The target is a BON domain-containing protein from Hyphomicrobiales: MIDDMRPRQDILNELEYKPTIDAANIGVIIEDGIVTLMGHVLSYAEKHAAEPVVQRIKGVRAIAEDIEVRLPEHRKTADDEIASPS

The starting binder is a 126-residue nanobody: QVQLQESGGGLVQAGGSLRLSCAASGSTSGIHSMGWYRQAPGKEREFVAGITYDGNTSYADSVKGRFTISRDNAKNTVYLQMNSLKPEDTAVYYCAVSKVDRVGRTSIPESDVSYWGQGTQVTVSS

In silico complex, binder last:
């Protein structure tokens, strides 16, 4: 009997359906109720939103949050392709 | 620590078959995904096939329909049945094991690999 199976499913479901978090690049490890969140998101707001979502799930005894914030390299201003006129 | 023991590589003629095995031992309780990568001389290592603990499979397009991945969770062993082998399948094949689960993903990104096997040579002669 794998006692981490239900929390794992609940964690992934909560991250998938939380509209404030793009979870596509978040990785989850769970061992004996200890959850590690890793990978990256595109904003500090998303990083800070992830742990509370996981913390309330039954079966989670502790969380190690190690998510990086990576800004999209190719995000540009709305006014077109102006590359750094400096 | 997880130890990986690979077997099943070798030399085979085009059109032939081989079956690779990789058995994990040690601290295996956190393993989620198992699979295979390969690297031909002078090329980057590429994903071949993966299987999650729940049995969901993923394959590289170049092997789809010819290779079948399977897994025995009780033995912590992953298998790759390779049929209809071609000379371009010649490579070192690496067992890859990951503890990481991700939303909506069944492949094993290289950055998620927790443990690598030592590699086994597969050579397909034309």
């Amino acid at each position: 009997m794998i006692d981490d199976m239900r929390p794992r499913q609940d964690i992934l479901n909560e991250l998938e359906y939380k509209p404030t978090i793009d979870a596509a690049n978040i990785g989850v490890i769970i061992e004996d109720g200890i959850v590690t969140l890793m990978g990256h998101v595109l904003s500090y707001a998303e990083k800070h939103a992830a742990e509370p979502v996981v913390q309330r799930i039954k079966g989670v005894r502790a969380i190690a949050e190690d998510i990086e914030v990576r800004l999209p390299e190719h995000r540009k201003t709305a006014d077109d392709e102006i590359a750094s006129p400096s | 620590q997880v130890q990986l023991q690979e077997s099943g590589g070798g030399l085979v003629q085009a059109g032939g078959s081989l079956r690779l095995s990789c058995a994990a031992s040690g601290s295996t309780s956190g393993i989620h995904s198992m699979g295979w990568y390969r690297q031909a001389p002078g090329k980057e290592r590429e994903f071949v096939a993966g299987i999650t603990y729940d049995g969901n499979t993923s394959y590289a397009d170049s092997v789809k329909g010819r290779f079948t991945i399977s897994r025995d969770n009780a033995k912590n062993t992953v298998y790759l049945q390779m049929n209809s082998l071609k000379p371009e399948d010649t490579a070192v094949y690496y067992c890859a094991v990951s503890k990481v689960d991700r939303v909506g993903r069944t492949s094993i990104p290289e950055s998620d690999v927790s443990y690598w096997g030592q590699g086994t040579q597969v050579t397909v002669s034309s």

The site combines helical target residues, including Met5, Arg8, Leu12 and Glu16, with a strand running from Ile26 to Glu31 and nearby Met38. The nanobody reaches it mainly through its third binding loop, CDR3, with CDR1 and CDR2 alongside. Numbering is sequential along each chain, with no antibody scheme. All structures and binding effects here are computed, not measured.

We begin with binder residues Gly30 and His32, which graze target Arg8, and Val103, which rests against target Leu12 and Glu16. Do tyrosines in place of Gly30 and His32, with threonine in place of Val103, make a better binder? No, the prediction is for a far worse one, with no reliable docking. Added bulk or a polar group beside that leucine could be responsible.

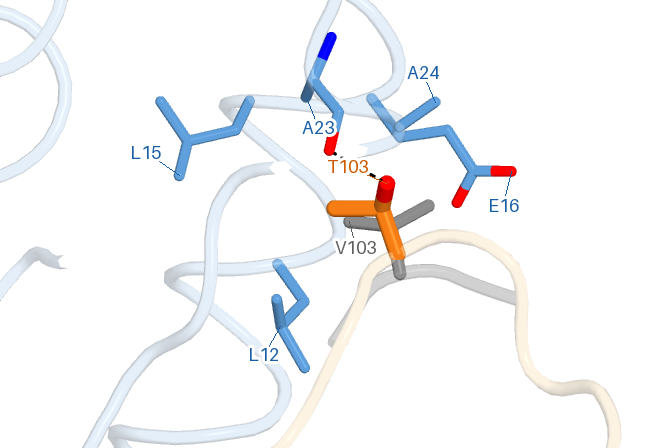
Threonine in place of Val103 near target Leu12 and Glu16, with the old side chain gray, the new one orange and the target blue. Dashes in these pictures mark polar contacts in a single prediction; a bond that most other predictions lack is treated as absent in the text.

The binder's Arg105, in CDR3, makes no lasting contact with the target. What should we expect from alanine in its place? About the same predicted binding, so we keep the starting design. Alanine makes no lasting contact either, suggesting that this side chain contributes little.

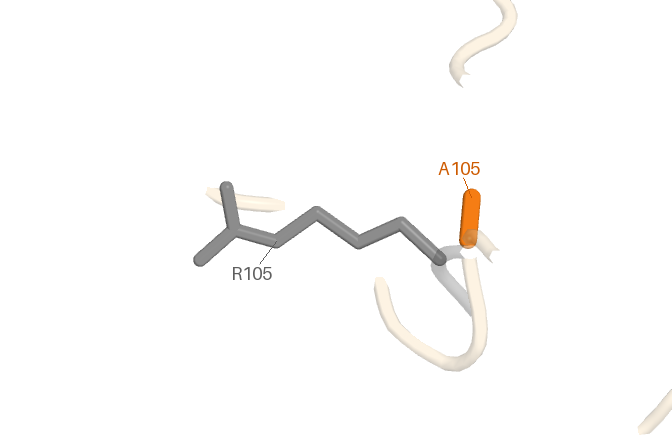
Alanine in place of Arg105, with no target residue close enough to draw.

The binder's Arg102 hydrogen-bonds to the backbone of target Asn25 and lies against Ile26 and Gly27. Is tryptophan in its place a downgrade? Yes, it is predicted to be, and the mutant finds no convincing pose. A rigid ring probably cannot reproduce arginine's flexible reach to the backbone.

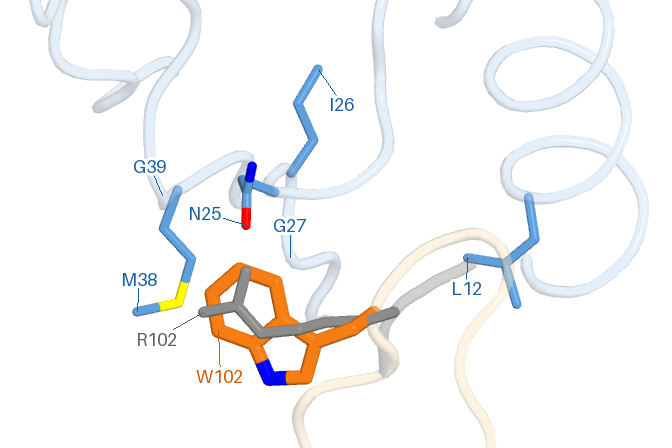
Tryptophan in place of Arg102, beside target Asn25, Ile26 and Gly27.

The binder's Asp101 touches target Arg8 and Leu12, forming a salt bridge with the arginine and a backbone-to-backbone hydrogen bond with Val28. Is binding impaired by alanine in its place? No, it is predicted to improve, and this becomes the best design so far. Only the salt bridge is lost. Stripping water from a charged group beside leucine may have cost more than the bridge repaid.

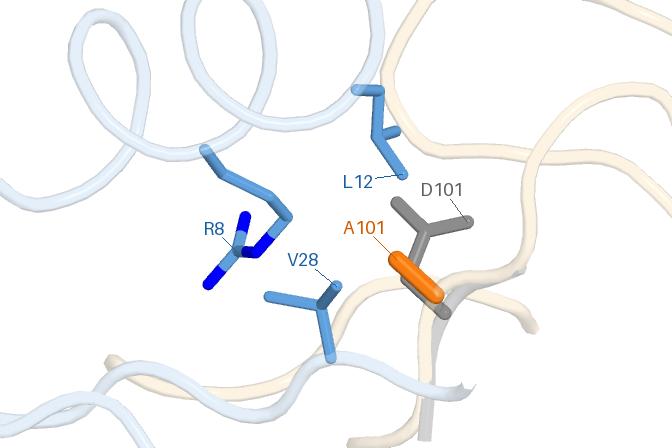
Alanine in place of Asp101, with target Arg8, Leu12 and Val28.

The binder's Ser29 touches target Met1, while Val100 covers target Gly27, Ile29 and Met38, next to the Ala101 and Val103 contacts. Do tyrosine in place of Ser29, tryptophan in place of Val100, serine in place of Ala101 and arginine in place of Val103 make a better binder? No, the predicted result is far worse, without a dependable pose. Large side chains may crowd the strand, though no single substitution can be blamed.

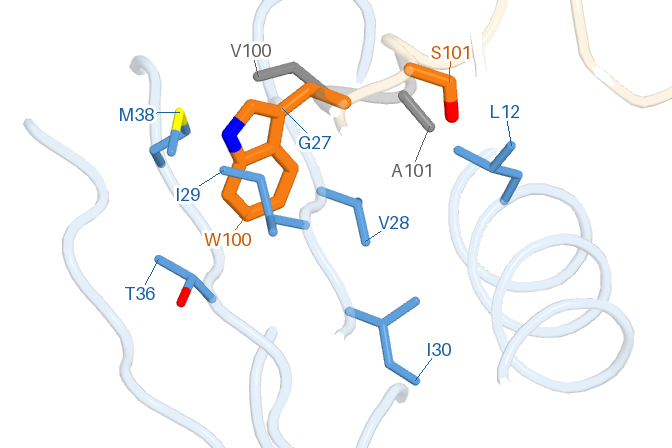
Tryptophan in place of Val100 and serine in place of Ala101, laid onto the earlier pose near target Leu12, Val28 and Ile29.

The binder's Ile31 grazes target Arg8 and His32 leans on it, while Val100 and Val103 cover the strand and helix. What should we expect from tryptophan in place of Ile31, tyrosine in place of His32, glutamine in place of Val100 and glutamate in place of Val103? Much weaker predicted binding, with no clear docking. Both valines give up nonpolar contact surfaces, and the glutamate might repel target Glu16.

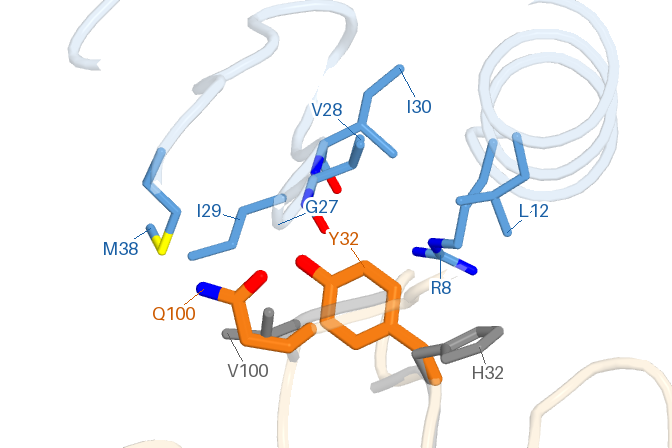
Glutamine in place of Val100 and tyrosine in place of His32, laid onto the earlier pose near target Arg8, Gly27 and Ile29.

The binder's Tyr53, in CDR2, rests on target Met5, and both valines are still present. Is a mutant with phenylalanine in place of Tyr53, isoleucine in place of Val100 and phenylalanine in place of Val103 a downgrade? Yes, according to the prediction. Phe53 adds target Arg8 and Phe103 adds Leu15 and Val28, but Ile100 keeps only Ile29, and Arg102 loses Gly27. The extra bulk may lift the loop off the strand.

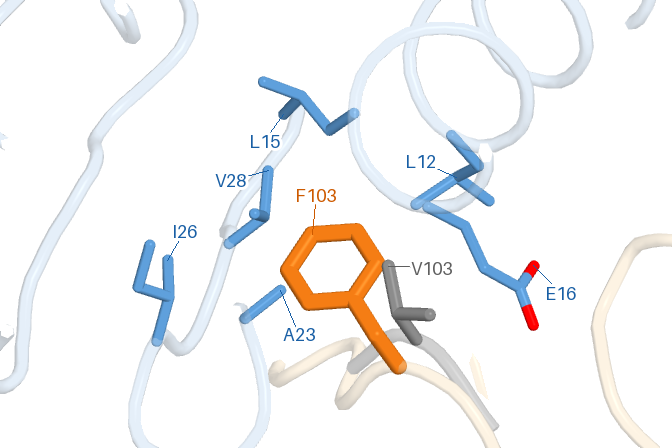
Phenylalanine in place of Val103, among target Leu12, Leu15, Glu16 and Val28.

On the binder, Ser29 meets target Met1, His32 meets Arg8, Arg102 meets Gly27 and Val103 meets Leu12. Is binding impaired by tryptophan in place of Ser29, glutamate in place of His32, threonine in place of Arg102 and arginine in place of Val103? Yes, severely in the prediction, which yields no trustworthy pose. Shortening residue 102 and charging residue 103 could both unseat CDR3.

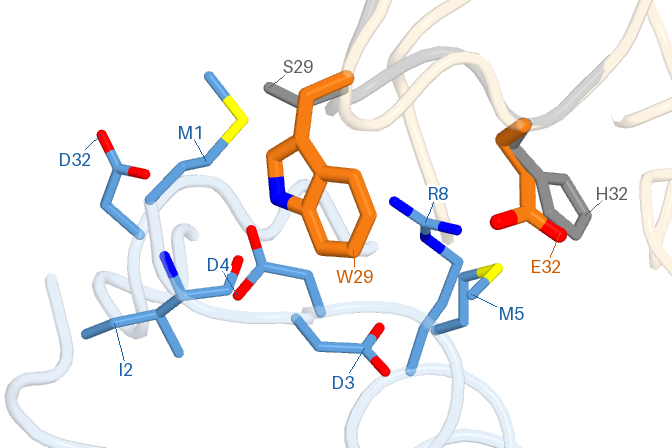
Tryptophan in place of Ser29 and glutamate in place of His32, laid onto the earlier pose near target Met1, Met5 and Arg8.

The binder's Ser29 and Tyr53 touch target Met1 and Met5 respectively, and Asp54 just brushes Gln9. Do threonine in place of Ser29, aspartate in place of Tyr53 and methionine in place of Asp54 make a better binder? Yes, the prediction improves, and all three carry forward. Thr29 now meets target Glu31, Asp53 keeps Met5 while forming a salt bridge with Arg8, and Met54 also settles against Met5. Pairing charge with charge and methionine with methionine plausibly helps, though the contributions cannot be separated.

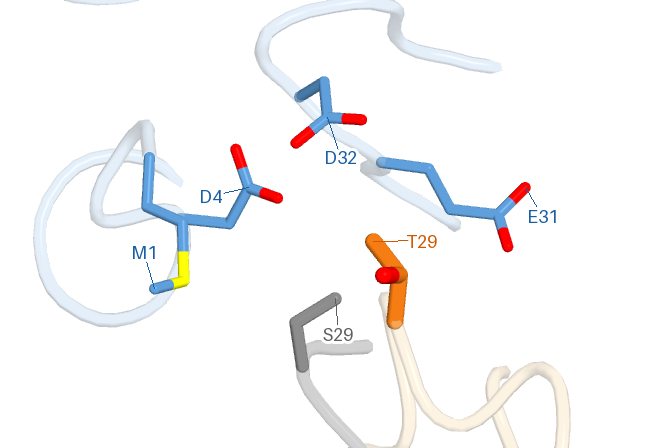
Threonine in place of Ser29, near target Met1, Glu31 and Asp32.

Now the binder's Thr29 touches target Glu31, while His32, Asp53 and Ala101 surround Arg8, with His32 hydrogen-bonding to it. What should we expect from serine in place of Thr29, tyrosine in place of His32, lysine in place of Asp53 and serine in place of Ala101? Weaker predicted binding. Ser101 gains hydrogen bonds to target Arg8 and Val28, but Ser29 loses steady contact and the salt bridge disappears. Lysine's positive charge probably sits poorly near the arginine.

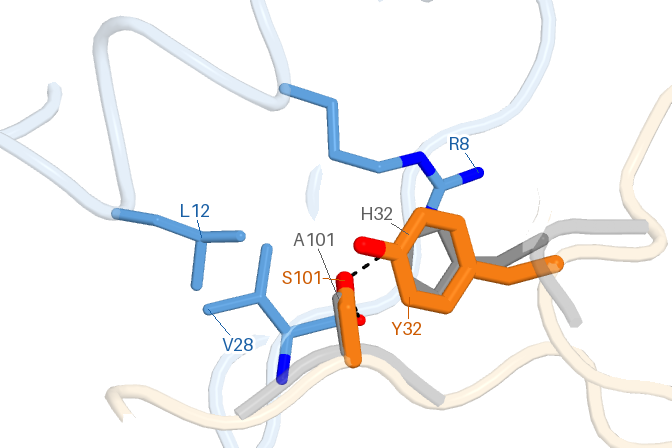
Serine in place of Ala101 and tyrosine in place of His32, near target Arg8, Leu12 and Val28.

The binder's Ala101 still nestles against target Arg8 and Leu12 and bonds to Val28 through its backbone. Is aspartate in its place a downgrade in this newer design? Yes, a large predicted one. The contacts persist, but the original salt bridge does not return. With Asp53 already engaging the arginine, this aspartate may be buried without compensation.

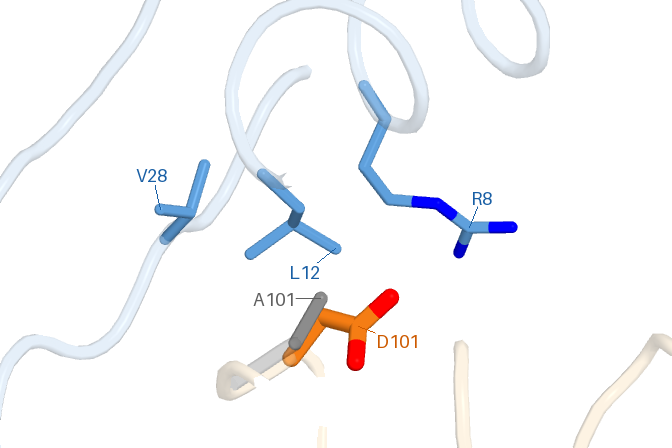
Aspartate in place of Ala101, with target Arg8, Leu12 and Val28.

The binder's Ile31 and His32 lie by target Arg8, Val103 touches Leu12 and Glu16, and Ser114 has no steady partner. Is binding impaired by valine in place of Ile31, phenylalanine in place of His32, proline in place of Val103 and phenylalanine in place of Ser114? No, it is predicted to strengthen, making this the best design so far. Val31 still grazes the arginine, Phe32 rests on it without the hydrogen bond, Pro103 keeps the valine's contacts, and Phe114 reaches target Ile29. New nonpolar contact and a stiffer loop may both contribute.

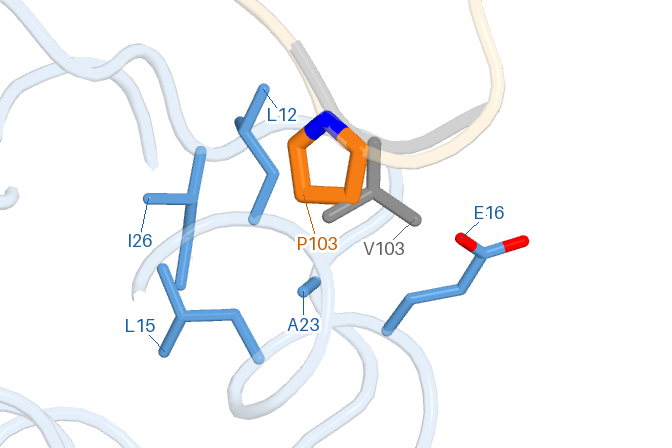
Proline in place of Val103, near target Leu12, Leu15 and Glu16.

The binder's Gly30 skims target Glu31, Lys99 forms a salt bridge with it, and Phe32 and Ala101 touch Arg8. Do asparagine in place of Gly30, valine in place of Phe32, glutamate in place of Lys99 and glutamine in place of Ala101 make a better binder? No, a far worse one is predicted. Asn30 hydrogen-bonds to target Glu31, but the salt bridge is gone and Gln101 loses Arg8. Reversing the charge opposite a glutamate is a likely contributor.

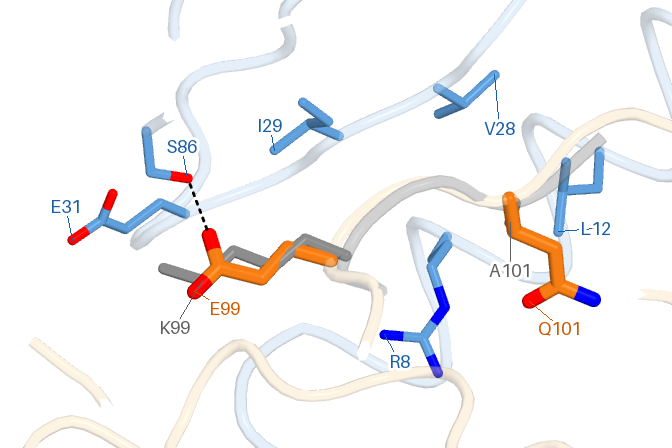
Glutamine in place of Ala101 and glutamate in place of Lys99, near target Arg8, Leu12 and Glu31.

The binder's Gly30 and Val31 only skim target Arg8, while Phe114 lies on target Ile29. What should we expect from isoleucines in place of Gly30 and Val31, with glutamine in place of Phe114? Much weaker predicted binding. Ile30 reaches target Ile2 and Met5, but Ile31 has no steady contact, Gln114 scarcely meets Ile29, and Arg102 loses Gly27. The hold on the strand seems to loosen.

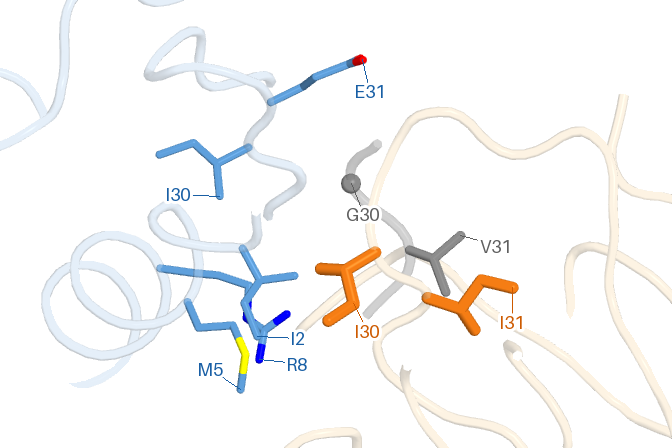
Isoleucines in place of Gly30 and Val31, near target Ile2, Met5 and Arg8.

The binder's Gly104 makes only glancing contact with target Glu16. Is proline in its place a downgrade? Yes, a large predicted one. Losing so faint a contact hardly explains it. More likely, the loop needs a backbone shape that glycine allows and proline forbids.

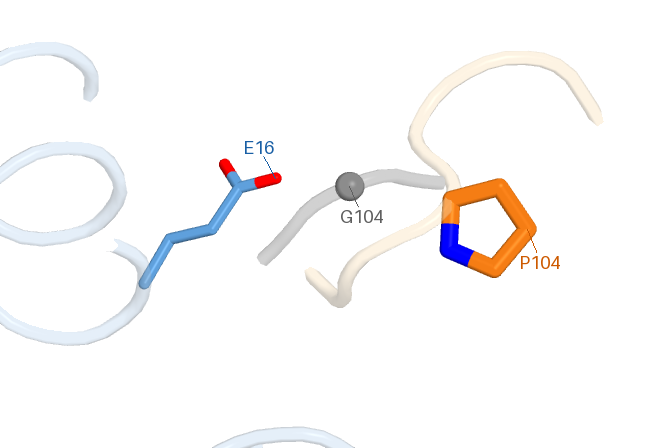
Proline in place of Gly104, near target Glu16.

The binder's Val100 still covers target Gly27, Ile29 and Met38. Is binding impaired by isoleucine in its place? No, predicted binding is essentially preserved, and we keep valine. Isoleucine touches the same residues, so its extra carbon appears tolerated but unhelpful.

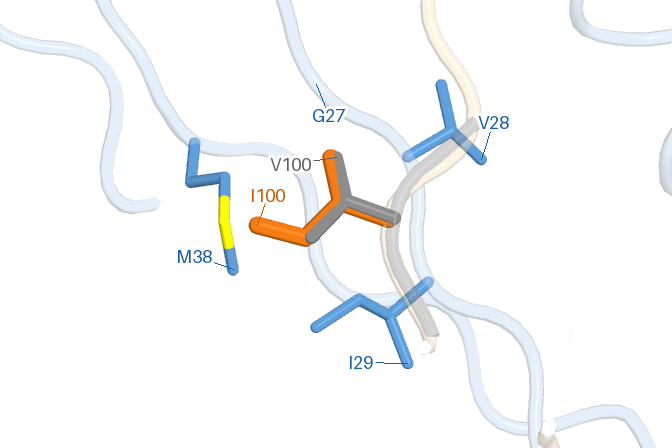
Isoleucine in place of Val100, against target Gly27, Ile29 and Met38.

The best design overall carries Thr29, Val31, Phe32, Asp53, Met54, Ala101, Pro103 and Phe114. It has a confidently modelled interface and is predicted to bind far better than the starting nanobody: QVQLQESGGGLVQAGGSLRLSCAASGSTTGVFSMGWYRQAPGKEREFVAGITDMGNTSYADSVKGRFTISRDNAKNTVYLQMNSLKPEDTAVYYCAVSKVARPGRTSIPESDVFYWGQGTQVTVSS

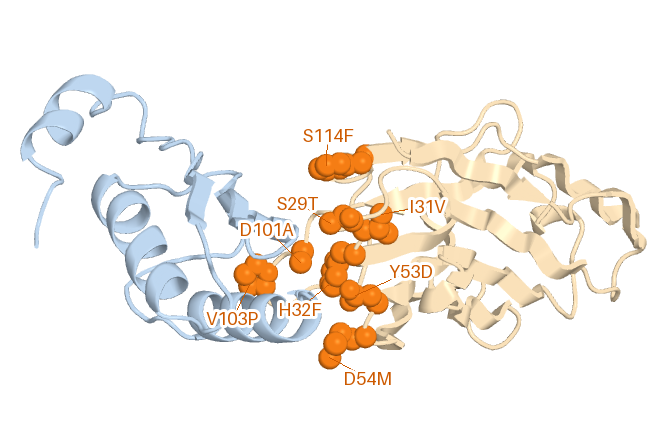
The final complex, with the target pale blue, the binder pale orange and the changed side chains as orange spheres.

The predictions favor a compact CDR3 core: valine or isoleucine at binder position 100 over the strand, alanine at 101 beside target Leu12 with its backbone bonded to Val28, Arg102 reaching the Asn25 backbone, and glycine at 104. Around that core, the best design pairs Lys99 with target Glu31 and Asp53 with target Arg8. It also sets Thr29 against Glu31, Phe32 against Arg8, Met54 against Met5, Pro103 against Leu12 and Phe114 against Ile29, though these residues were only tested in groups.

The clearest things to avoid are aspartate at 101, tryptophan at 102 and proline at 104. Mutants that reversed either salt-bridge charge, or put bulky or charged residues at 103, also fared poorly in the predictions, always alongside other substitutions.